# Minibinder substitutions against a Mahella DUF2922 protein

The target is a DUF2922 domain-containing protein from Mahella.

Target sequence: MENVLELLFENAAGRAFRITLNDPKPDLTPAQIQSAMALVLSNDIFDLEAGPYTISGANIITTDTTPIELA

Starting binder: MKKIFSNAIDVFVFILSILSSDKDDPTKIEITSTDPNGRDEKTVSFEITKDGKIKIISKSGESLIKSKFREELEKKQ

Predicted starting complex, target first:
Amino acid sequence: MENVLELLFENAAGRAFRITLNDPKPDLTPAQIQSAMALVLSNDIFDLEAGPYTISGANIITTDTTPIELA
Amino acid sequence: MKKIFSNAIDVFVFILSILSSDKDDPTKIEITSTDPNGRDEKTVSFEITKDGKIKIISKSGESLIKSKFREELEKKQ
């Protein structure tokens, strides 16, 4: 079972900016996630097109893989 | 508001330390920018260790990374 944290941002023109990272902490709170997203925006580390972005949302994406044994 | 970071890599590593588990494996990150019609998509993928060692996996969306940050990433490799 694998988890991916997805951070979603958008601008007024509707352009979407998405960051995903693997293996997020299992005990993350919404407040911790929002604080990290705010840091991304406030520290200007990405060259984001079309002006300022705001936080649009966050998701945990869970994948369960069952190996099939071939004979 | 007080900034405690001297460069963009340190900020990014700090953000990862907040969000990512304490595993030894490098954190794999994907960054995607998509226009509202879904026709123009740029993606960059990279792996970052907790000590800031970075490996860029995909360069199709390298323009999403500011040149200053990109220069610091190349220095850390």
């Amino acid at each position: 079972m694998e988890n991916v944290l997805e951070l979603l941002f958008e601008n007024a023109a509707g352009r979407a900016f998405r960051i995903t990272l693997n293996d997020p902490k299992p005990d993350l709170t919404p407040a911790q996630i929002q604080s990290a997203m705010a840091l991304v925006l406030s520290n200007d580390i990405f060259d984001l097109e079309a002006g300022p972005y705001t936080i649009s949302g966050a998701n945990i994406i869970t994948t369960d893989t069952t190996p099939i044994e071939l004979a | 508001m007080k900034k405690i970071f001297s460069n963009a890599i340190d900020v990014f590593v700090f953000i990862l330390s907040i969000l990512s588990s304490d595993k030894d494996d490098p954190t794999k990150i994907e960054i995607t920018s998509t226009d509202p019609n879904g026709r123009d998509e740029k993606t960059v993928s990279f792996e970052i260790t907790k000590d800031g060692k970075i490996k860029i996996i995909s360069k199709s969306g390298e323009s999403l990374i500011k040149s200053k940050f990109r220069e610091e990433l190349e220095k850390k490799q």

All structures and effects described here are model predictions, and none has been tested experimentally.

## Design 1: p.Val11Ala

Binder Val11, in the first helix, rests against target Asn43. With alanine here, predicted binding goes up, and the substitution is carried forward. Ala11 touches target Asn43 and Ile45, while binder Ile15 gains contact with target Ala36. Removing a β-branched side chain may let the helix settle more comfortably.

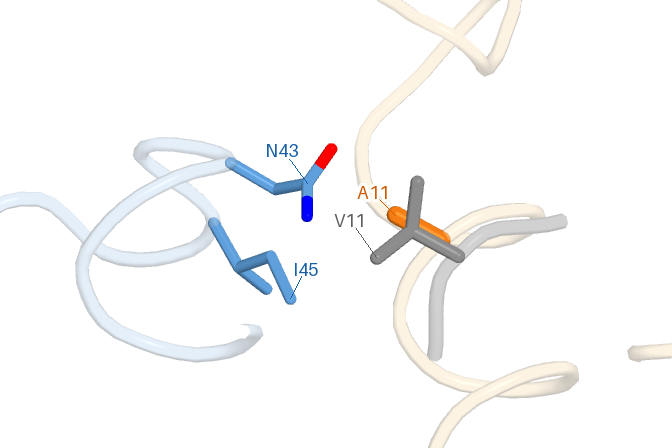
Position 11 in p.Val11Ala beside target Asn43 and Ile45, with the old side chain gray, the new one orange and target residues blue. In every panel, a dashed line is a polar contact in that particular model; a bond that most other predictions lack is treated as absent in the text.

## Design 2: p.Ser33Asn + p.Phe69Tyr

Binder Ser33, in the first strand, hydrogen-bonds to target Arg15, and Phe69, in the second helix, only grazes target Ile45. The pair is predicted to improve binding, and both substitutions are kept. Asn33 hydrogen-bonds to target Tyr53 and the Ala16 backbone and lies against target Leu48, while Tyr69 packs against target Ile45. The amide's longer reach, the closer ring contact, or both could be responsible.

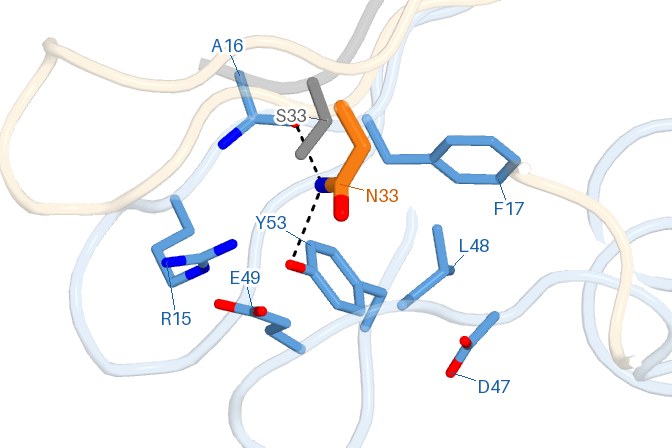
The p.Ser33Asn site with target Arg15, Ala16, Leu48 and Tyr53.

## Design 3: p.Leu16Ala

Binder Leu16, in the first helix, makes only glancing contact with target Leu21. With alanine in place, the binder is predicted to fall far short of the best design so far. That marginal contact persists, but binder Ile65 loses its packing against target Ile45. Leucine may support the binder's own core and so position other interface residues.

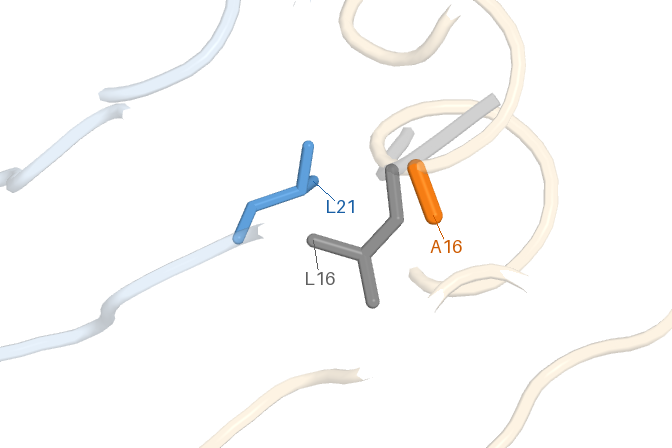
The p.Leu16Ala site near target Leu21.

## Design 4: p.Ala8Arg + p.Ala11Asn + p.Ile18Phe

Along the binder's first helix, the Ala8 backbone hydrogen-bonds to target Asn43, Ala11 now just brushes that residue, and the Ile18 backbone bonds to target Lys25. Modelled in complex, this variant is a stronger binder and becomes the best design so far.

Arg8 adds a hydrogen bond to the target Asn43 backbone and packs against target Asn43 and Ile45. Asn11 also hydrogen-bonds to target Asn43, and Phe18 reaches target Gln32. Polar partners seem to suit the end of this target helix, though the individual contributions cannot be separated.

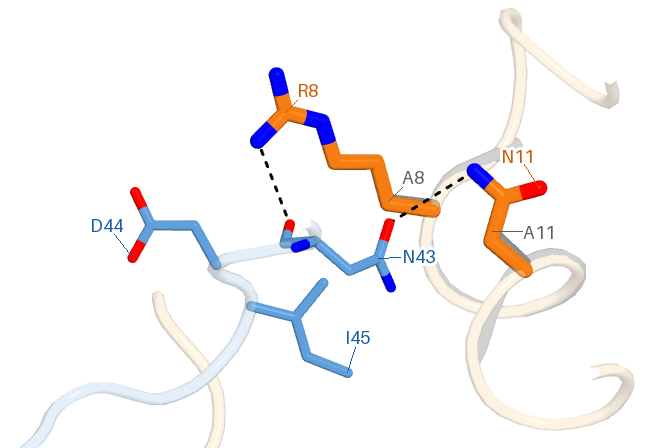
The p.Ala8Arg and p.Ala11Asn sites with target Asn43, Asp44 and Ile45.

## Design 5: p.Ile29Val + p.Thr34Glu

In the binder's first strand, Ile29 contacts target Leu21 and Thr34 pairs with target Ala16 through the backbone. The pair is predicted to be affinity-neutral and is not kept. Val29 largely withdraws from the target, while Glu34 preserves the pairing and forms a salt bridge with target Arg18. The effects may cancel, or both may be small.

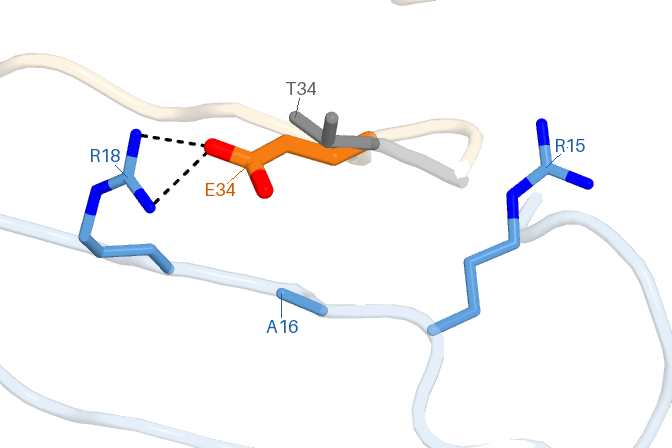
The p.Thr34Glu site with target Arg15, Ala16 and Arg18.

## Design 6: p.Lys23Arg + p.Leu64Met + p.Tyr69Asp

In the binder's loops, Lys23 forms a salt bridge with target Asp23 and Leu64 shares a backbone hydrogen bond with target Asp47. Binder Tyr69 lies on target Ile45. This variant is expected to bind less tightly than the best design so far. Both loop interactions survive, and Met64 adds contact with target Leu48. Asp69 still touches target Ile45, but a carboxylate is a poor partner for a hydrophobic residue in an acidic loop, making it a plausible but unproven cause.

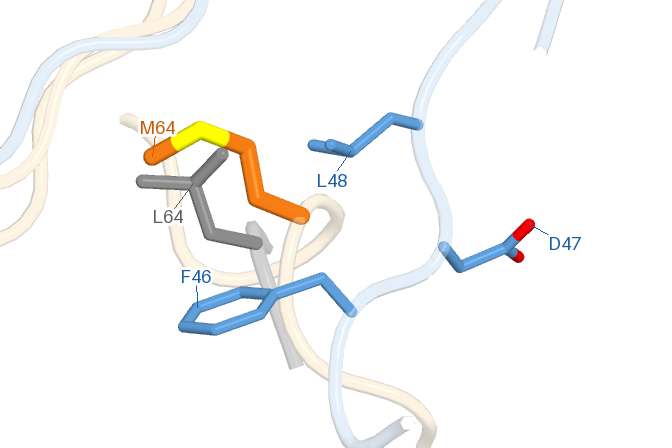
The p.Leu64Met site with target Phe46, Asp47 and Leu48.

## Design 7: p.Pro36Lys + p.Ile65Leu

Binder loop residues Pro36 and Ile65 sit against target Gly14 and Arg15, and target Ile45 and Phe46, respectively. If both are replaced, predicted binding drops sharply. Lys36 retains only the contact with target Gly14, whereas Leu65 keeps both hydrophobic partners. Lost proline rigidity, a positive charge near target Arg15 or leucine's different shape could each contribute.

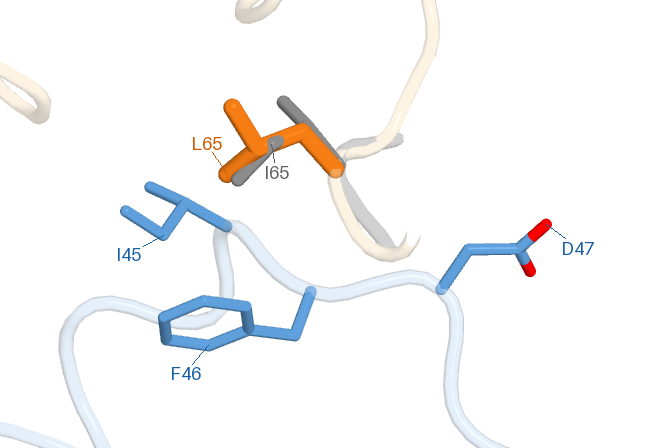
The p.Ile65Leu site with target Ile45, Phe46 and Asp47.

## Design 8: p.Lys42Arg

Binder Lys42, in the second strand, forms a salt bridge with target Glu49 and hydrogen-bonds to the target Asp47 backbone. Arginine is expected to make no difference to binding, so lysine stays. Arg42 keeps the hydrogen bond but loses the salt bridge, suggesting that this charge pair contributes little.

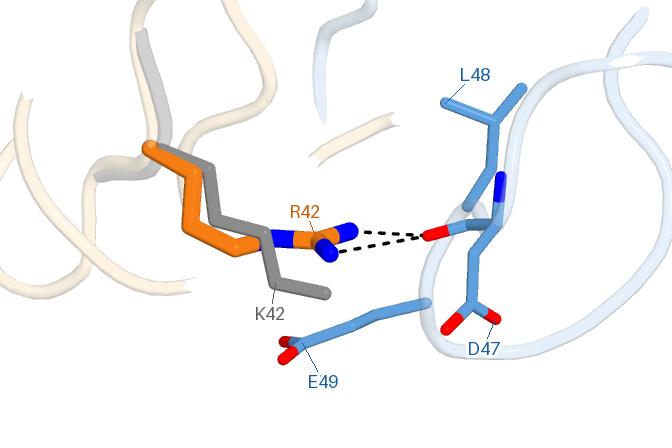
The p.Lys42Arg site with target Asp47, Leu48 and Glu49.

## Design 9: p.Ser21Ala + p.Thr32Val + p.Lys42Arg

Binder Ser21, in the loop after the first helix, hydrogen-bonds to the backbone of target Asp23 and Pro24. Binder Thr32 pairs with target Arg18, and Lys42 engages target Asp47 and Glu49. With these substitutions, the binder appears in the model to match the best design so far, which stands. Ala21 and Val32 keep their backbone bonds, Val32 adds packing against target Arg18, and Arg42 again lets go of target Glu49. The serine hydroxyl seems dispensable.

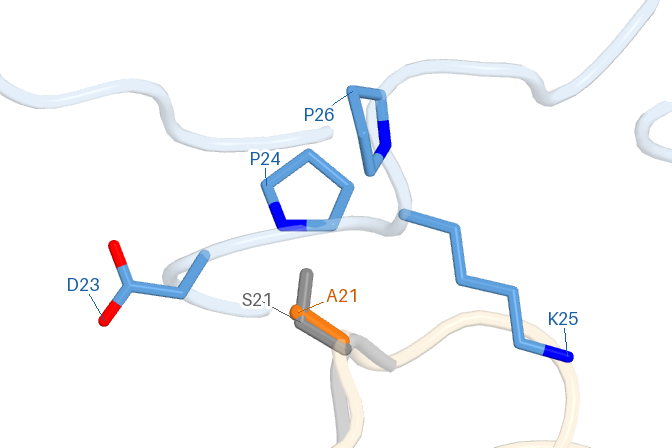
The p.Ser21Ala site with target Asp23 through Pro26.

## Design 10: p.Ser20Asp + p.Arg39Lys + p.Lys42Arg

Binder loop residue Ser20 skims target Leu21 and Asp23 through Lys25, Arg39 has no stable target partner, and Lys42 engages target Asp47 and Glu49. The modelled variant binds no differently and is set aside. Asp20 touches target Leu21, Lys39 stays out of contact, and Arg42 behaves as before. Binder Phe18 loses target Gln32 without apparent cost, so that contact may be minor.

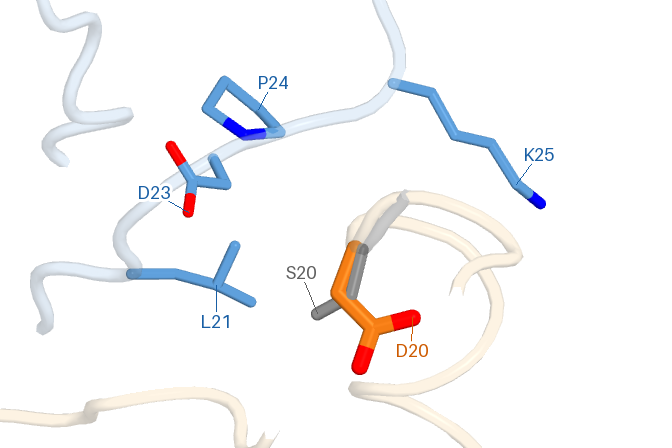
The p.Ser20Asp site with target Leu21, Asp23, Pro24 and Lys25.

## Design 11: p.Ser21Gly + p.Asn33Ser + p.Ile65Leu

Binder Ser21 bonds to target Asp23 and Pro24, Asn33 links target Ala16 to Leu48, Glu49 and Tyr53, and Ile65 covers target Ile45 and Phe46. This combination is predicted to be strongly affinity-reducing. Gly21 keeps only its backbone bond, Leu65 retains its partners, and Ser33 hardly reaches the target. Losing the asparagine network is a likely contributor, although a more flexible glycine loop and the leucine may share responsibility.

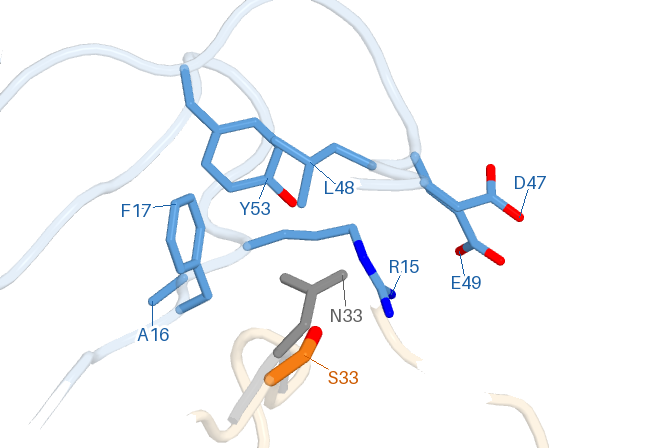
The p.Asn33Ser site with target Ala16, Leu48, Glu49 and Tyr53.

## Design 12: p.Thr32Val

Binder Thr32 pairs with target Arg18 through the backbone. The valine variant is expected to bind about as tightly as the best design so far and is not adopted. Val32 keeps the pairing and leans on target Arg18, whose salt bridge with binder Glu30 disappears. Both β-branched residues suit a strand, which probably explains the tolerance.

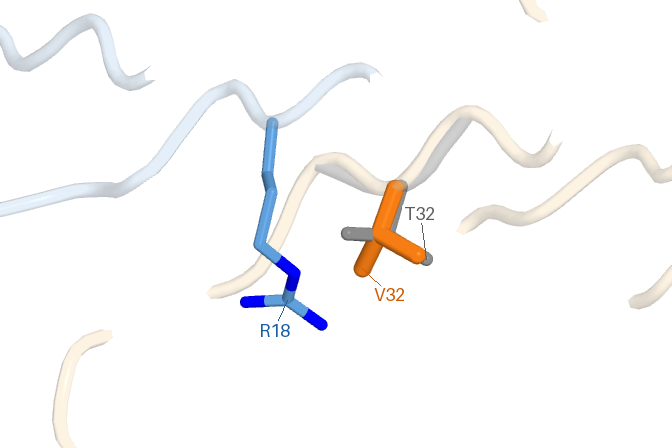
The p.Thr32Val site beside target Arg18.

## Design 13: p.Arg8Phe + p.Ile15Val + p.Ile65Met

Binder Arg8 engages target Asn43 and Ile45, Ile15 lies against target helix residues Ala36, Leu39 and Val40, and Ile65 covers target Ile45 and Phe46. When all three change, predicted binding falls steeply. Phe8 gives up the hydrogen bonds to target Asn43, Val15 no longer reaches target Val40, and Met65 loses target Ile45. Polar anchoring and hydrophobic fit both seem to erode, with no single cause identifiable.

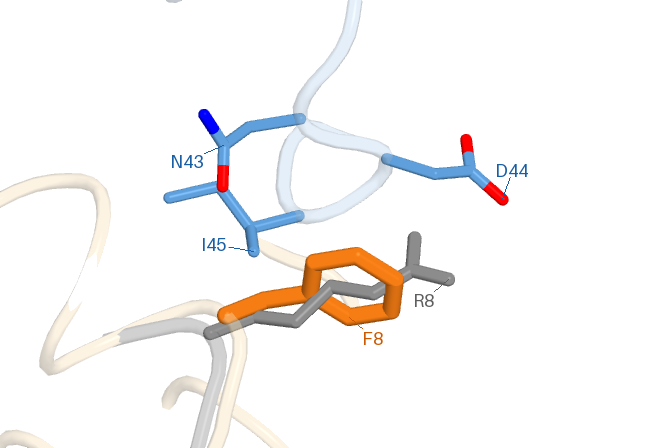
The p.Arg8Phe site with target Asn43, Asp44 and Ile45.

## Design 14: p.Arg8Tyr + p.Ile29Gln + p.Lys42Asn

Binder Arg8 hydrogen-bonds to target Asn43, Ile29 touches target Leu21, and Lys42 engages target Asp47 and Glu49. These substitutions are predicted to impair binding severely. The binder shifts on the target: Tyr8 packs against target Asn43 through Ile45 without the hydrogen bonds, Gln29 makes no lasting contact, and Asn42 moves to target Ala16 through Arg18. Polar glutamine at a hydrophobic strand position may help unseat the original arrangement.

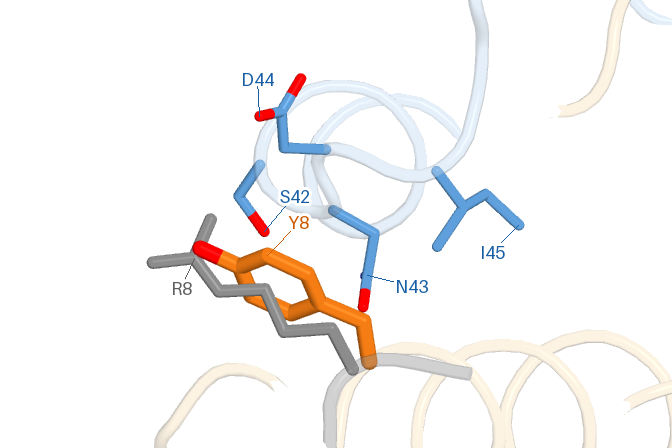
The p.Arg8Tyr site with target Ser42 through Ile45.

## Design 15: p.Thr32Val + p.Ile65Leu

Binder Thr32 pairs with target Arg18, and Ile65 rests on target Ile45 and Phe46. With both substitutions in place, the binder is predicted to underperform the best design so far. Val32 behaves as it does alone, where it is neutral, so leucine is the likely cause. Leu65 keeps the same partners, so the contacts leave the loss unexplained, though isoleucine's branching may fit better.

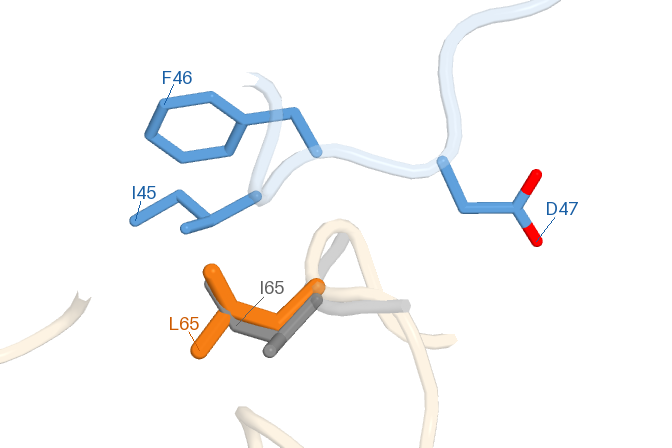
The p.Ile65Leu site beside target Ile45, Phe46 and Asp47.

## Design 16: p.Ser21Ala + p.Thr34Glu

Binder Ser21 bonds to target Asp23 and Pro24, and Thr34 pairs with target Ala16. The modelled variant seems no different as a binder and is not retained. Ala21 loses the hydroxyl's bonds, while Glu34 again forms a salt bridge with target Arg18. That bridge brings no net gain, perhaps because water competes for both charges.

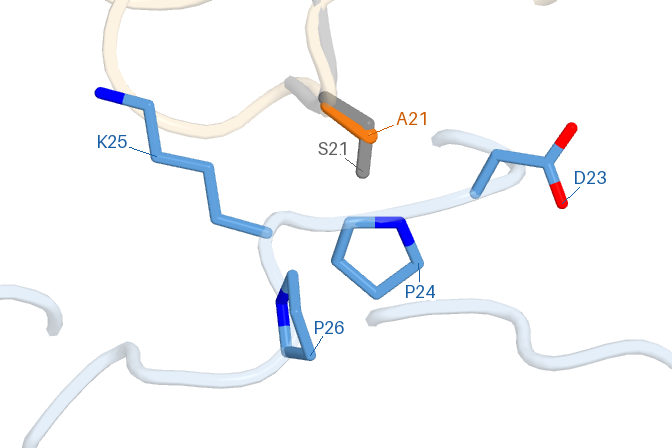
The p.Ser21Ala site near target Asp23 through Pro26.

## Design 17: p.Ile65Ala

Binder Ile65 packs against target Ile45 and Phe46. The predicted effect of alanine is a large reduction in affinity. Ala65 has no stable target contact, and binder Asn33 loses its hold on target Leu48 and Glu49. This lone substitution suggests that Ile65 both covers a hydrophobic patch and steadies the neighbouring interface.

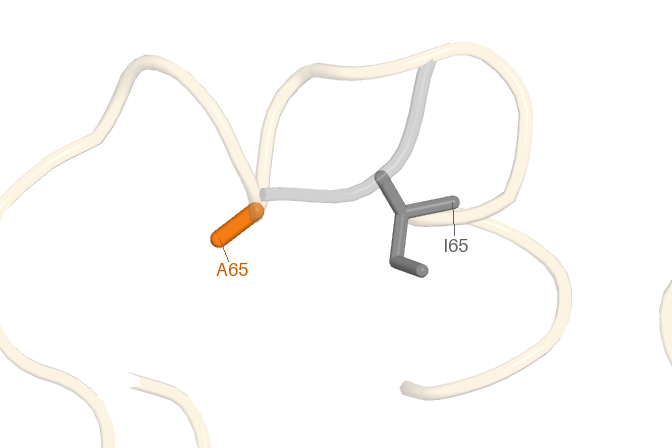
The p.Ile65Ala site, with the old binder laid onto the new pose and no target residue close enough to draw.

## Design 18: p.Thr32Val + p.Thr34Glu

Binder Thr32 and Thr34 pair with target Arg18 and Ala16, respectively. This variant is computed to bind about as tightly as the best design so far, and both threonines stay. The pairing holds, Val32 touches target Arg18, and Glu34 replaces binder Glu30 as that arginine's salt-bridge partner. The exchange appears to be an even one.

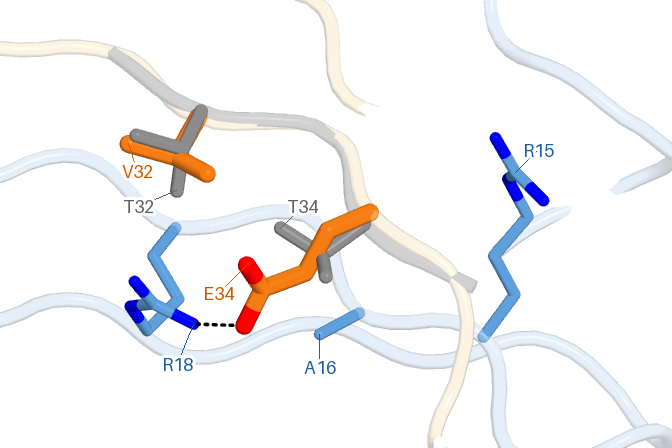
The p.Thr32Val and p.Thr34Glu sites with target Arg15, Ala16 and Arg18.

## Design 19: p.Ser21Ala + p.Lys42Arg

Binder Ser21 bonds to target Asp23 and Pro24, and Lys42 engages target Asp47 and Glu49. With both replaced, predicted binding stays put, and neither substitution is kept. Ala21 retains its backbone bond to target Asp23, while Arg42 holds target Asp47 and comes near the like-charged target Arg15. The surviving bonds to the target backbone seem sufficient.

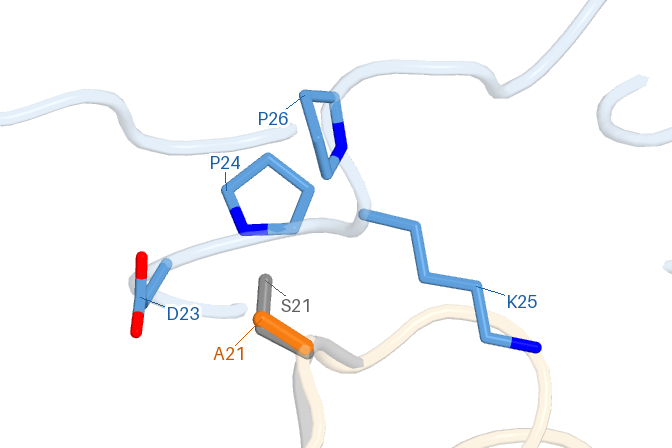
The p.Ser21Ala site alongside target Asp23 through Pro26.

## The final design

Design 4 is the best overall, with a confidently modelled interface and far better predicted binding than the start. Relative to the starting binder, it carries p.Ala8Arg + p.Val11Asn + p.Ile18Phe + p.Ser33Asn + p.Phe69Tyr.

Final binder: MKKIFSNRIDNFVFILSFLSSDKDDPTKIEITNTDPNGRDEKTVSFEITKDGKIKIISKSGESLIKSKYREELEKKQ

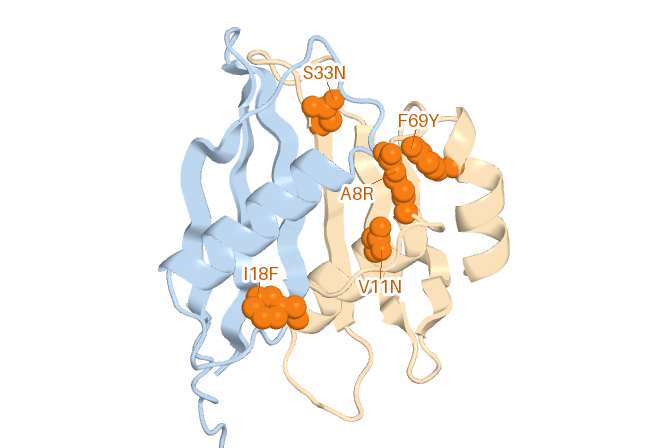
The final complex, with the target pale blue, the binder pale orange and side chains that differ from the start as orange spheres.

## What this target wants from a binder

The predictions favor a binder strand paired with target Ala16 through Asn22, flanked by hydrophobic packing. Binder Phe12 and Ile31 meet target Ile19 and Phe46, while binder Ile15 and Leu19 lie against the target helix. The clearest side-chain preferences are for binder Ile65, on target Ile45 and Phe46, and binder Leu16, which probably supports the fold.

The favored combinations also place hydrogen-bonding side chains at binder positions 8 and 11 toward target Asn43, asparagine at 33 toward target Tyr53, and tyrosine at 69 against target Ile45. Binder positions 21, 32, 34 and 42 tolerate alanine, valine, glutamate and arginine, respectively, with no predicted reward for the new or exchanged salt bridges.

The models argue against alanine at binder position 16 or 65, and against even the conservative leucine at 65. Aromatics at 8, valine at 15, glycine at 21, glutamine at 29, a return to serine at 33, lysine at 36, methionine at 65 and aspartate at 69 also warrant caution, though each is disfavored only in combination with other substitutions.